The target is a DUF4440 domain-containing protein from Pseudomonadota, and the sequence used here may be a single domain of it. The binder was a 66-residue minibinder. All structures and binding effects described here were computed, and none was measured.

Target sequence: MRQFLLLLVPMFVMPFSSGAAENSPAETVAALWNAISNDAGATADAATLQRIFHQDAVIFGGRYKDGKPVVRRSLLPDFLKPLAKVQEKGFYECEISRMVQSYDRFAVAYSVVESRTEKTAIKPDFVGVNSVQLYQDGDQWKILSLYYHVEKAGLPIAEQGAVSGKCLNK

Starting binder: QKTLSQEQLDAAFSVGDDILDRKEKGDLDYAEALAGLSSFTSEQRSQMFAIMAHMFGIDVYDDDDQ

Here is the predicted structure of the unmutated complex.
């Protein structure tokens, strides 16, 4: 008497793969600079900025006014509002250096960015150092804070191995 | 094409901060702050406005600030 051995093949339900453009802290920082940038006569990518910033994100801007250091906080809605409108001139962020440290859902990036208002300009209009704090919220990396600090006149930002105009965020 | 000079950059940041100070006080008339750019060309001012939009969150032409 032969018994039928029913092989129960487990139904392997493959999880659907959602295409995630920003799978890492580094890719999220690159998306930041790409999304802030716009050609003349276009908007910036405010939808991407809204997606990659945490809803309670804080933006700080450091610069000099009449030789005096100034730092100013921006709320996310105010930071994004003008970027959703058509811009007369272009604005181009070119990340020339990026260093990332991560642990679990935590990441921090030190990012050096050349900023241009003319796409083909050889020299940037200015350079900044950026501290980007990131948190992985579910499966999405979110920017909790951005602190940009504009280069002080006479104190050049030095980044070993960085090449002006060679953008990591392309 | 044309990169802003340090003088032009410093003026953009100074005027941008003046506008933000006025906005915090509820003064939405930026004409006095923008007069600080009167010696620059229209092309140079347009570059400065791009900086103000992207760095400061300012749109000098925004009629929706009410």
């Amino acid at each position: 008497m032969r018994q039928f051995l029913l092989l129960l093949v487990p139904m392997f339900v493959m999880p659907f793969s959602s295409g995630a453009a920003e799978n890492s802290p580094a890719e999220t920082v690159a998306a930041l600079w790409n999304a802030i940038s716009n050609d003349a006569g276009a908007t910036a990518d405010a939808a991407t900025l809204q997606r990659i910033f945490h809803q309670d994100a804080v933006i700080f801007g450091g610069r000099y006014k009449d030789g005096k250091p100034v730092v100013r906080r921006s709320l996310l809605p105010d930071f994004l509002k003008p970027l959703a409108k058509v811009q007369e001139k272009g604005f181009y962020e070119c990340e020339i250096s990026r260093m990332v440290q991560s642990y679990d859902r935590f990441a921090v990036a030190y990012s050096v960015v050349e900023s241009r208002t003319e796409k083909t300009a050889i020299k940037p209009d200015f350079v900044g150092v950026n501290s980007v704090q990131l948190y992985q919220d579910g499966d999405q990396w979110k920017i909790l804070s951005l602190y940009y600090h504009v280069e002080k006149a006479g104190l050049p930002i030095a980044e070993q191995g960085a090449v002006s105009g060679k953008c990591l965020n392309k | 094409q044309k990169t802003l000079s340090q003088e032009q950059l410093d003026a953009a940041f100074s005027v941008g901060d003046d506008i933000l100070d006025r906005k915090e006080k509820g003064d939405l008339d930026y004409a006095e702050a923008l007069a600080g750019l009167s010696s620059f060309t229209s092309e140079q001012r347009s570059q400065m406005f791009a900086i103000m939009a992207h760095m400061f969150g300012i749109d000098v032409y925004d009629d929706d600030d009410q």

The site spanned strands, helices and loops of the target. The strands supplied basic residues (Arg63, Lys65, Arg72), the acidic Asp125 and a nonpolar stretch (Phe126, Tyr148, Val150). The helices added Ile36, Lys81 and Leu83, and the loops added Asn38, Lys85, Gln87 to Phe91, and residues from Thr117 to Pro124.

In the starting binder, the N-terminal loop ran along target Lys123 and Asp125, helix 1 faced the basic strand residues, and helix 3 lay against Phe91, Phe126 and their neighbours. A script chose the substitutions. Each trial was built on and compared with the best design up to that point, called the reference, which at first was the starting binder.

## Trial 1: Q1L+A50I

Q1L+A50I yielded a binder predicted to grip the target less firmly than the reference, and the pair was dropped. Position 1, at the tip of the binder's N-terminal loop, only brushed the target as either glutamine or leucine. In helix 3, Ala50 had made light contact, whereas Ile50 packed against target Gln87, Lys89, Phe91 and Thr117. Binder Met55, however, lost its contact with Phe91. The branched isoleucine may have crowded a spot suited to alanine, though neither substitution was tried alone.

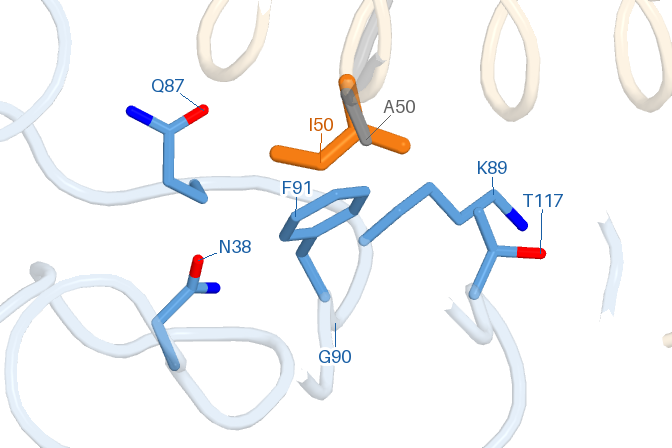
A50I near target Gln87, Lys89, Phe91 and Thr117, with the old side chain in gray, the new one in orange and target residues in blue. These views use one predicted model apiece and draw its polar contacts as dashes; some don't hold up in repeat predictions, and the text doesn't count them.

## Trial 2: D21N

If tested, D21N would be expected to come out behind the reference, so Asp21 stayed. This helix 1 residue had formed a salt bridge with target Arg72, and asparagine, similar in shape but neutral, made only a hydrogen bond to it. Binder Asp17 gained a salt bridge with Lys65 and Phe13 reached Arg63, while Met55 again left Phe91. The likeliest reading is that this basic patch favors a full negative charge.

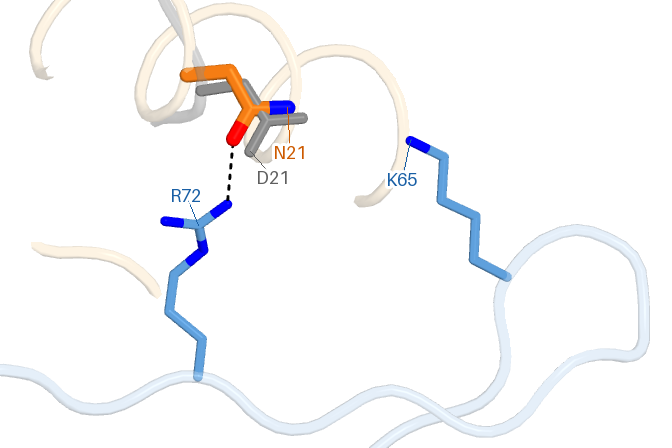
D21N with target Lys65 and Arg72.

## Trial 3: T3S

T3S rendered the binder neither more nor less potent in predicted binding, and the reference was unchanged. In the N-terminal loop, Thr3 had hydrogen-bonded to the backbone of target Lys123 and rested on Asp125. Serine kept the hydrogen bond and leaned on Lys123 instead. Both side chains carry a hydroxyl, and threonine's extra methyl seemed to add little.

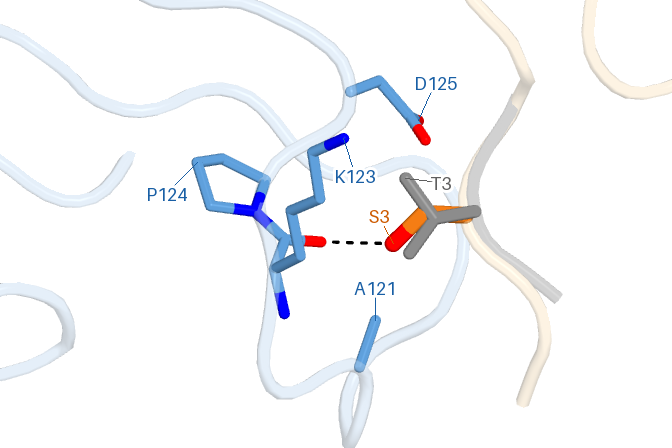
T3S beside target Lys123, Pro124 and Asp125.

## Trial 4: L4N+I51V

Engineered into the reference, L4N+I51V greatly loosened predicted binding and was discarded. In the N-terminal loop, Asn4 kept Leu4's backbone hydrogen bond and packing with target Asp125, and added a further hydrogen bond to it. In helix 3, Ile51 had touched both Thr117 and Phe126, but the shorter valine reached only Phe126. Binder Thr3 also lost its bond to Lys123, and Glu24 its salt bridge with Arg72. Both substitutions removed nonpolar surface, which may have outweighed the new polar contact, but their shares could not be separated.

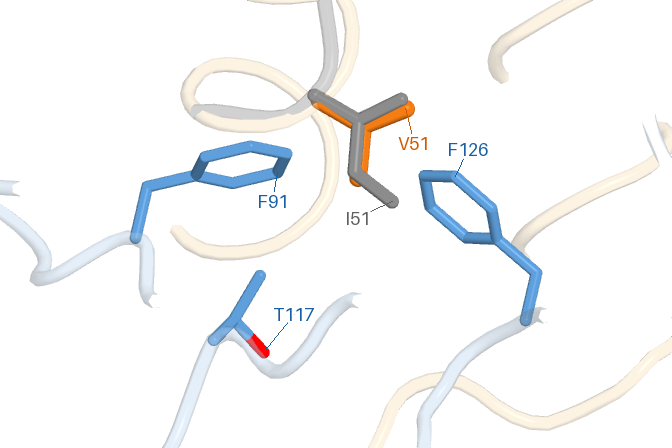
I51V among target Phe91, Thr117 and Phe126.

## Trial 5: Q6I

Q6I gave a binder with a weaker modelled grip than the reference and was not kept. Gln6, in helix 1, had only grazed target Ala153, and isoleucine made no lasting contact. Elsewhere, binder Lys2 gained a hydrogen bond to Thr120, and Phe13 engaged Arg63 as Phe56 left it. These shifts do not clearly explain the result.

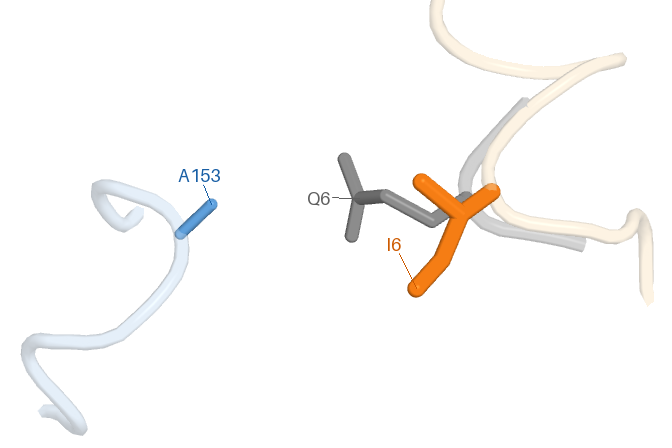
Q6I and target Ala153.

## Trial 6: L9Y

In a test, L9Y would be predicted to trail the reference, which therefore kept Leu9. This helix 1 leucine had packed on target Phe126, and tyrosine extended to Val150 as well. A few contacts appeared elsewhere, but binder Thr3 lost its hold on both Lys123 and Asp125. The large ring may have pushed the neighbouring N-terminal loop out of place, costing more than its extra reach gained.

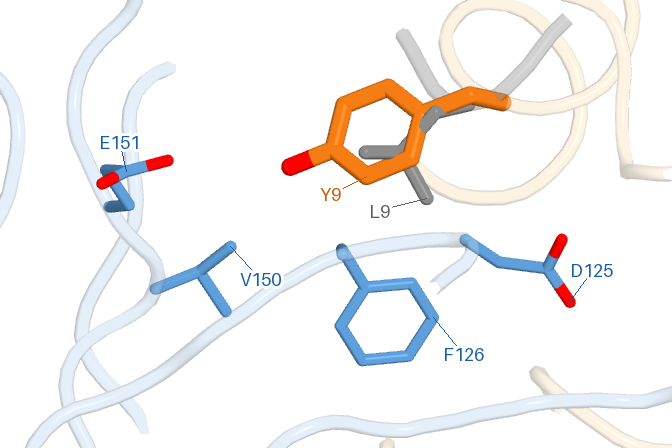
L9Y with target Asp125, Phe126 and Val150.

## Trial 7: K2E+S46Y

K2E+S46Y made the binder less potent in computed binding, and neither substitution was carried forward. Lys2, in the N-terminal loop, had lain loosely near target Glu118 and Asp125, so glutamate put a negative charge by an acidic area. In helix 3, Ser46 had hydrogen-bonded to Glu88, whereas tyrosine only packed on Glu88 and Lys89. Binder His54 also lost touch with Gln87. Charge repulsion, the lost hydrogen bond or both could have been responsible.

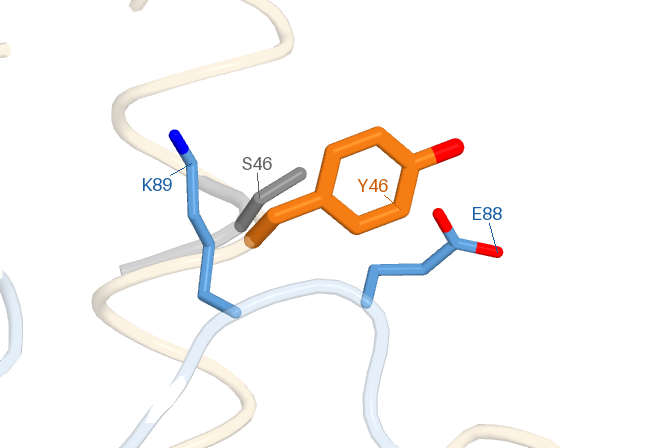
S46Y next to target Glu88 and Lys89.

## Trial 8: F13Q+I51V

Introduced into the reference, F13Q+I51V loosened modelled binding and was set aside. Phe13 in helix 1 had packed on target Val150, while the polar glutamine lay against Arg63 instead. Val51 again kept Phe126 and lost Thr117, and binder Met55 traded Phe91 for Val150. Thinner nonpolar packing is a plausible cause. Both designs containing I51V had fallen behind, but each carried another substitution, so valine's own cost remained uncertain.

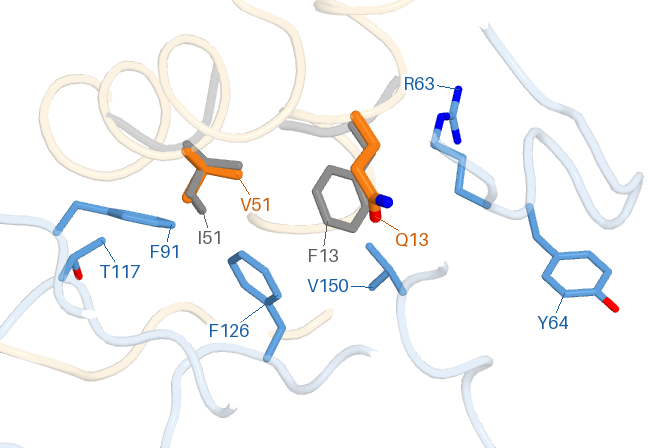
F13Q and I51V with target Arg63, Phe91, Thr117, Phe126 and Val150.

## Trial 9: Q1S+L9V

Q1S+L9V yielded a binder predicted to grip the target more firmly, and it became the new reference. Ser1 made only glancing contact, now with target Glu118 rather than Thr120. Val9 kept leucine's contact with Phe126 and added Asp125. Binder Thr3 gained packing on Lys123, and Phe13 on Phe126. Set beside the tyrosine result, this suggests that a compact residue at position 9 lets the loop and helix 1 settle closer to the target, although Q1S may also have contributed.

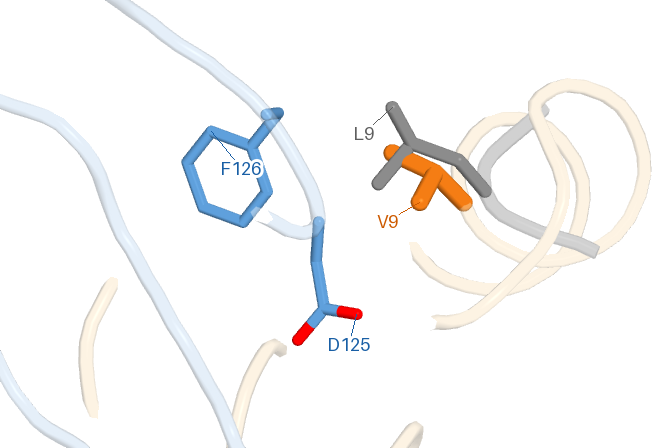
L9V against target Asp125 and Phe126.

## Trial 10: E43D

If tested, E43D would be expected to finish level with the reference, and Glu43 was retained. This helix 3 residue had formed a salt bridge with target Lys89 while sitting close to the like-charged Glu118. The shorter aspartate kept the bridge and avoided that close approach, but binder Asp62 lost its salt bridge with Lys81. Either acid appeared adequate for Lys89.

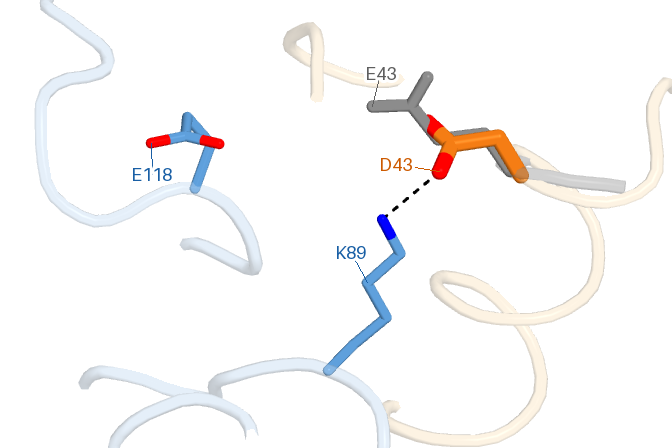
E43D with target Lys89 and Glu118.

## Trial 11: A53V

A53V left predicted binding potency about the same and was not adopted. Ala53, in helix 3, had skimmed target Phe79, Pro82, Leu83 and Gln87, and valine packed properly on Pro82. Meanwhile binder Ile51 lost Thr117, and Asp62 its bridge to Lys81. The gain and losses may have cancelled. The result also hinted that losing Thr117 would not by itself account for the I51V designs.

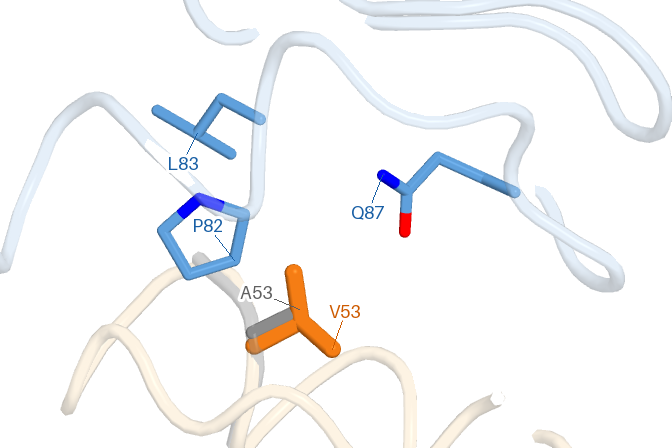
A53V near target Pro82, Leu83 and Gln87.

## Trial 12: T3S

Engineered into the reference that now carried Ser1 and Val9, T3S preserved predicted binding, and Thr3 again stayed. Serine kept the hydrogen bond to the backbone of target Lys123 and the packing on that residue, giving up only Asp125. The agreement with trial 3 supported the idea that a small hydroxyl side chain is enough here.

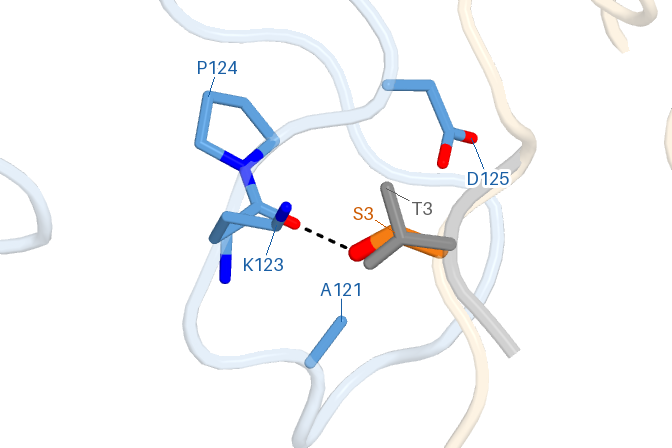
T3S alongside target Ala121, Lys123 and Asp125.

## Trial 13: S1H+I51K

S1H+I51K produced a binder predicted to grip far less firmly than the reference, and it was rejected. The complex could not be modelled with confidence, so no new contacts could be described. Ser1 had hardly met the target, whereas Ile51 had been seated on target Thr117 and Phe126. The cost of burying a charged lysine there is the more likely explanation, but S1H could not be ruled out.

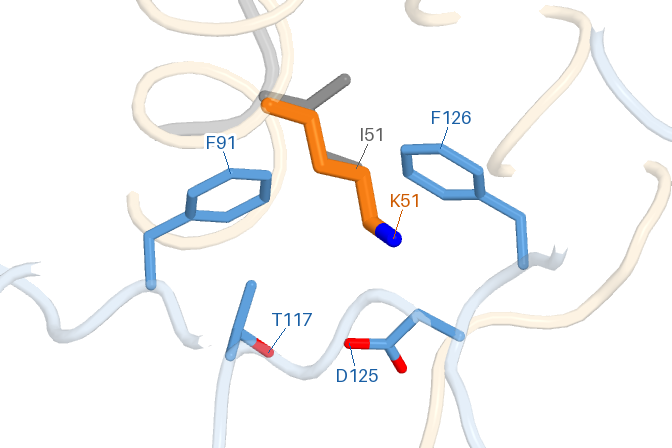
I51K with target Phe91, Thr117, Asp125 and Phe126.

## Trial 14: F13M

A test of F13M would be expected to put it level with the reference, so Phe13 remained. In this reference, the phenylalanine packed on target Arg63, Phe126 and Val150. Methionine kept all of these and made a backbone hydrogen bond to Arg63, suggesting that nonpolar bulk mattered more than an aromatic ring. Binder Met55 lost Phe91 with no net penalty, so that loss was not necessarily what hurt earlier designs.

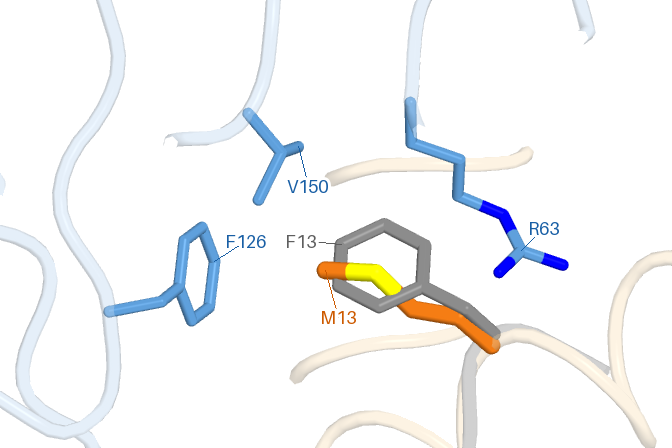
F13M among target Arg63, Phe126 and Val150.

## Trial 15: H54L

H54L rendered the binder much less potent in modelled binding and was discarded. His54, in helix 3, had packed on target Ile36, Leu83, Gln87 and Phe91 while hydrogen-bonding to Asn38 and the Ile36 backbone. Leucine kept the nonpolar neighbours but lost Gln87 and the hydrogen bonds. This pocket probably needs a side chain that both fills it and satisfies its polar groups, as an imidazole ring can.

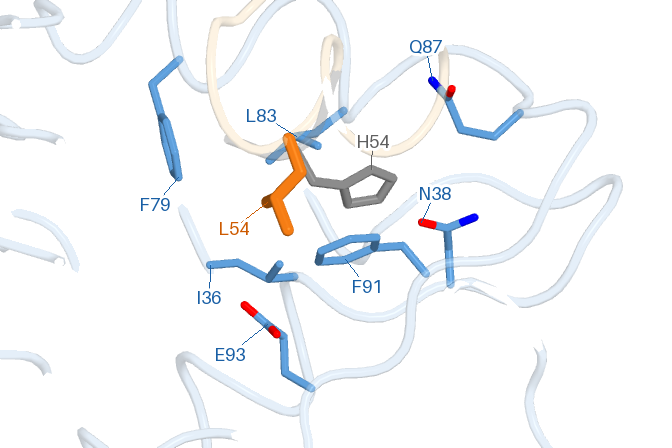
H54L with target Ile36, Asn38, Leu83, Gln87 and Phe91.

## Trial 16: Q47R

Built into the reference, Q47R tightened predicted binding, and this design became the reference. Gln47, in helix 3, had packed on target Lys89 and Thr117 and hydrogen-bonded to Thr117. Arginine kept those contacts, and its longer, positively charged side chain added a salt bridge with Asp125. Only binder Thr3's packing on Asp125 was lost. The new charge pair most likely accounted for the gain.

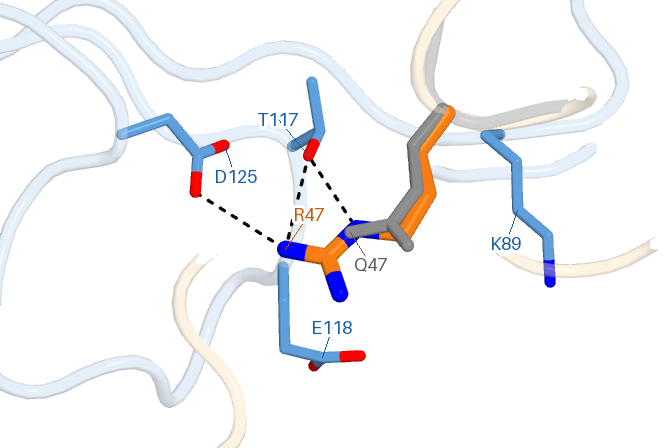
Q47R with target Lys89, Thr117, Glu118 and Asp125.

## Trial 17: L20A+E43D

L20A+E43D yielded a binder predicted to grip about as firmly as the reference, and the pair was not taken up. In helix 1, Ala20 still touched target Arg72 as leucine had, and binder Phe56 came into contact with that arginine too. Asp43 again kept the salt bridge with Lys89. Since E43D alone had made little difference earlier, the bulk of Leu20 was probably dispensable.

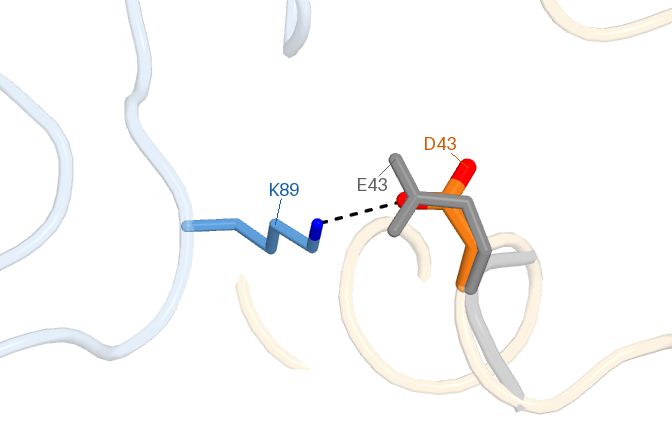
E43D and target Lys89.

## The resulting design

The best design overall came from trial 16 and differed from the start by Q1S+L9V+Q47R. It was predicted to bind better than the starting binder, and its interface was modelled with confidence.

Final binder: SKTLSQEQVDAAFSVGDDILDRKEKGDLDYAEALAGLSSFTSEQRSRMFAIMAHMFGIDVYDDDDQ

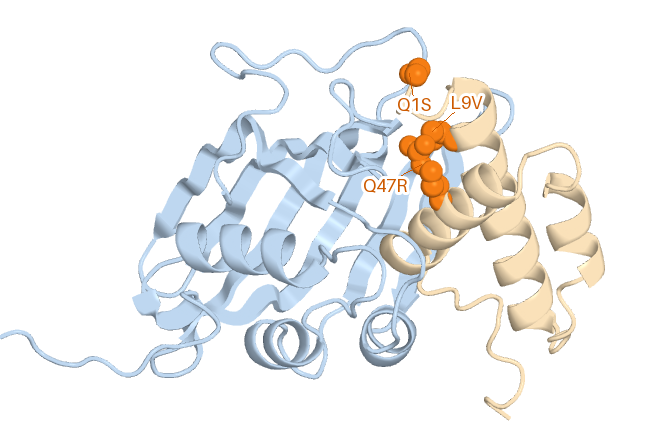
The whole final complex, with the target in pale blue, the binder in pale orange and the side chains that differ from the start as orange spheres.

## What this target wants from a binder

In helix 3, the predictions favored histidine at position 54, packing into the pocket by target Ile36 and Asn38 while hydrogen-bonding there. They also favored arginine at 47, reaching Asp125. Binder Ile51 and Met55 covered the nonpolar surface around Phe126, and Ile51 was best left alone, although its replacements were only tried in pairs. Either acid served at 43 opposite Lys89.

In helix 1, they favored a negative charge at 21, alongside Asp17 and Glu24, facing the target's Arg63 and Arg72 patch. Position 13 took a large nonpolar residue, either phenylalanine or methionine, and position 9 appeared to suit a compact one such as valine. In the N-terminal loop, threonine or serine at 3 held the backbone of target Lys123.

The predictions argued against leucine at 54, neutralizing Asp21, tyrosine at 9 and isoleucine at 6. Less certainly, because the substitutions came in pairs, they disfavored polar or charged residues at 4, 13 and 51, an acid at 2, and added bulk at 46 or 50. Extra packing alone did not bring better predicted binding, and the designs that advanced kept the main polar contacts while adding a closer fit or a complementary charge.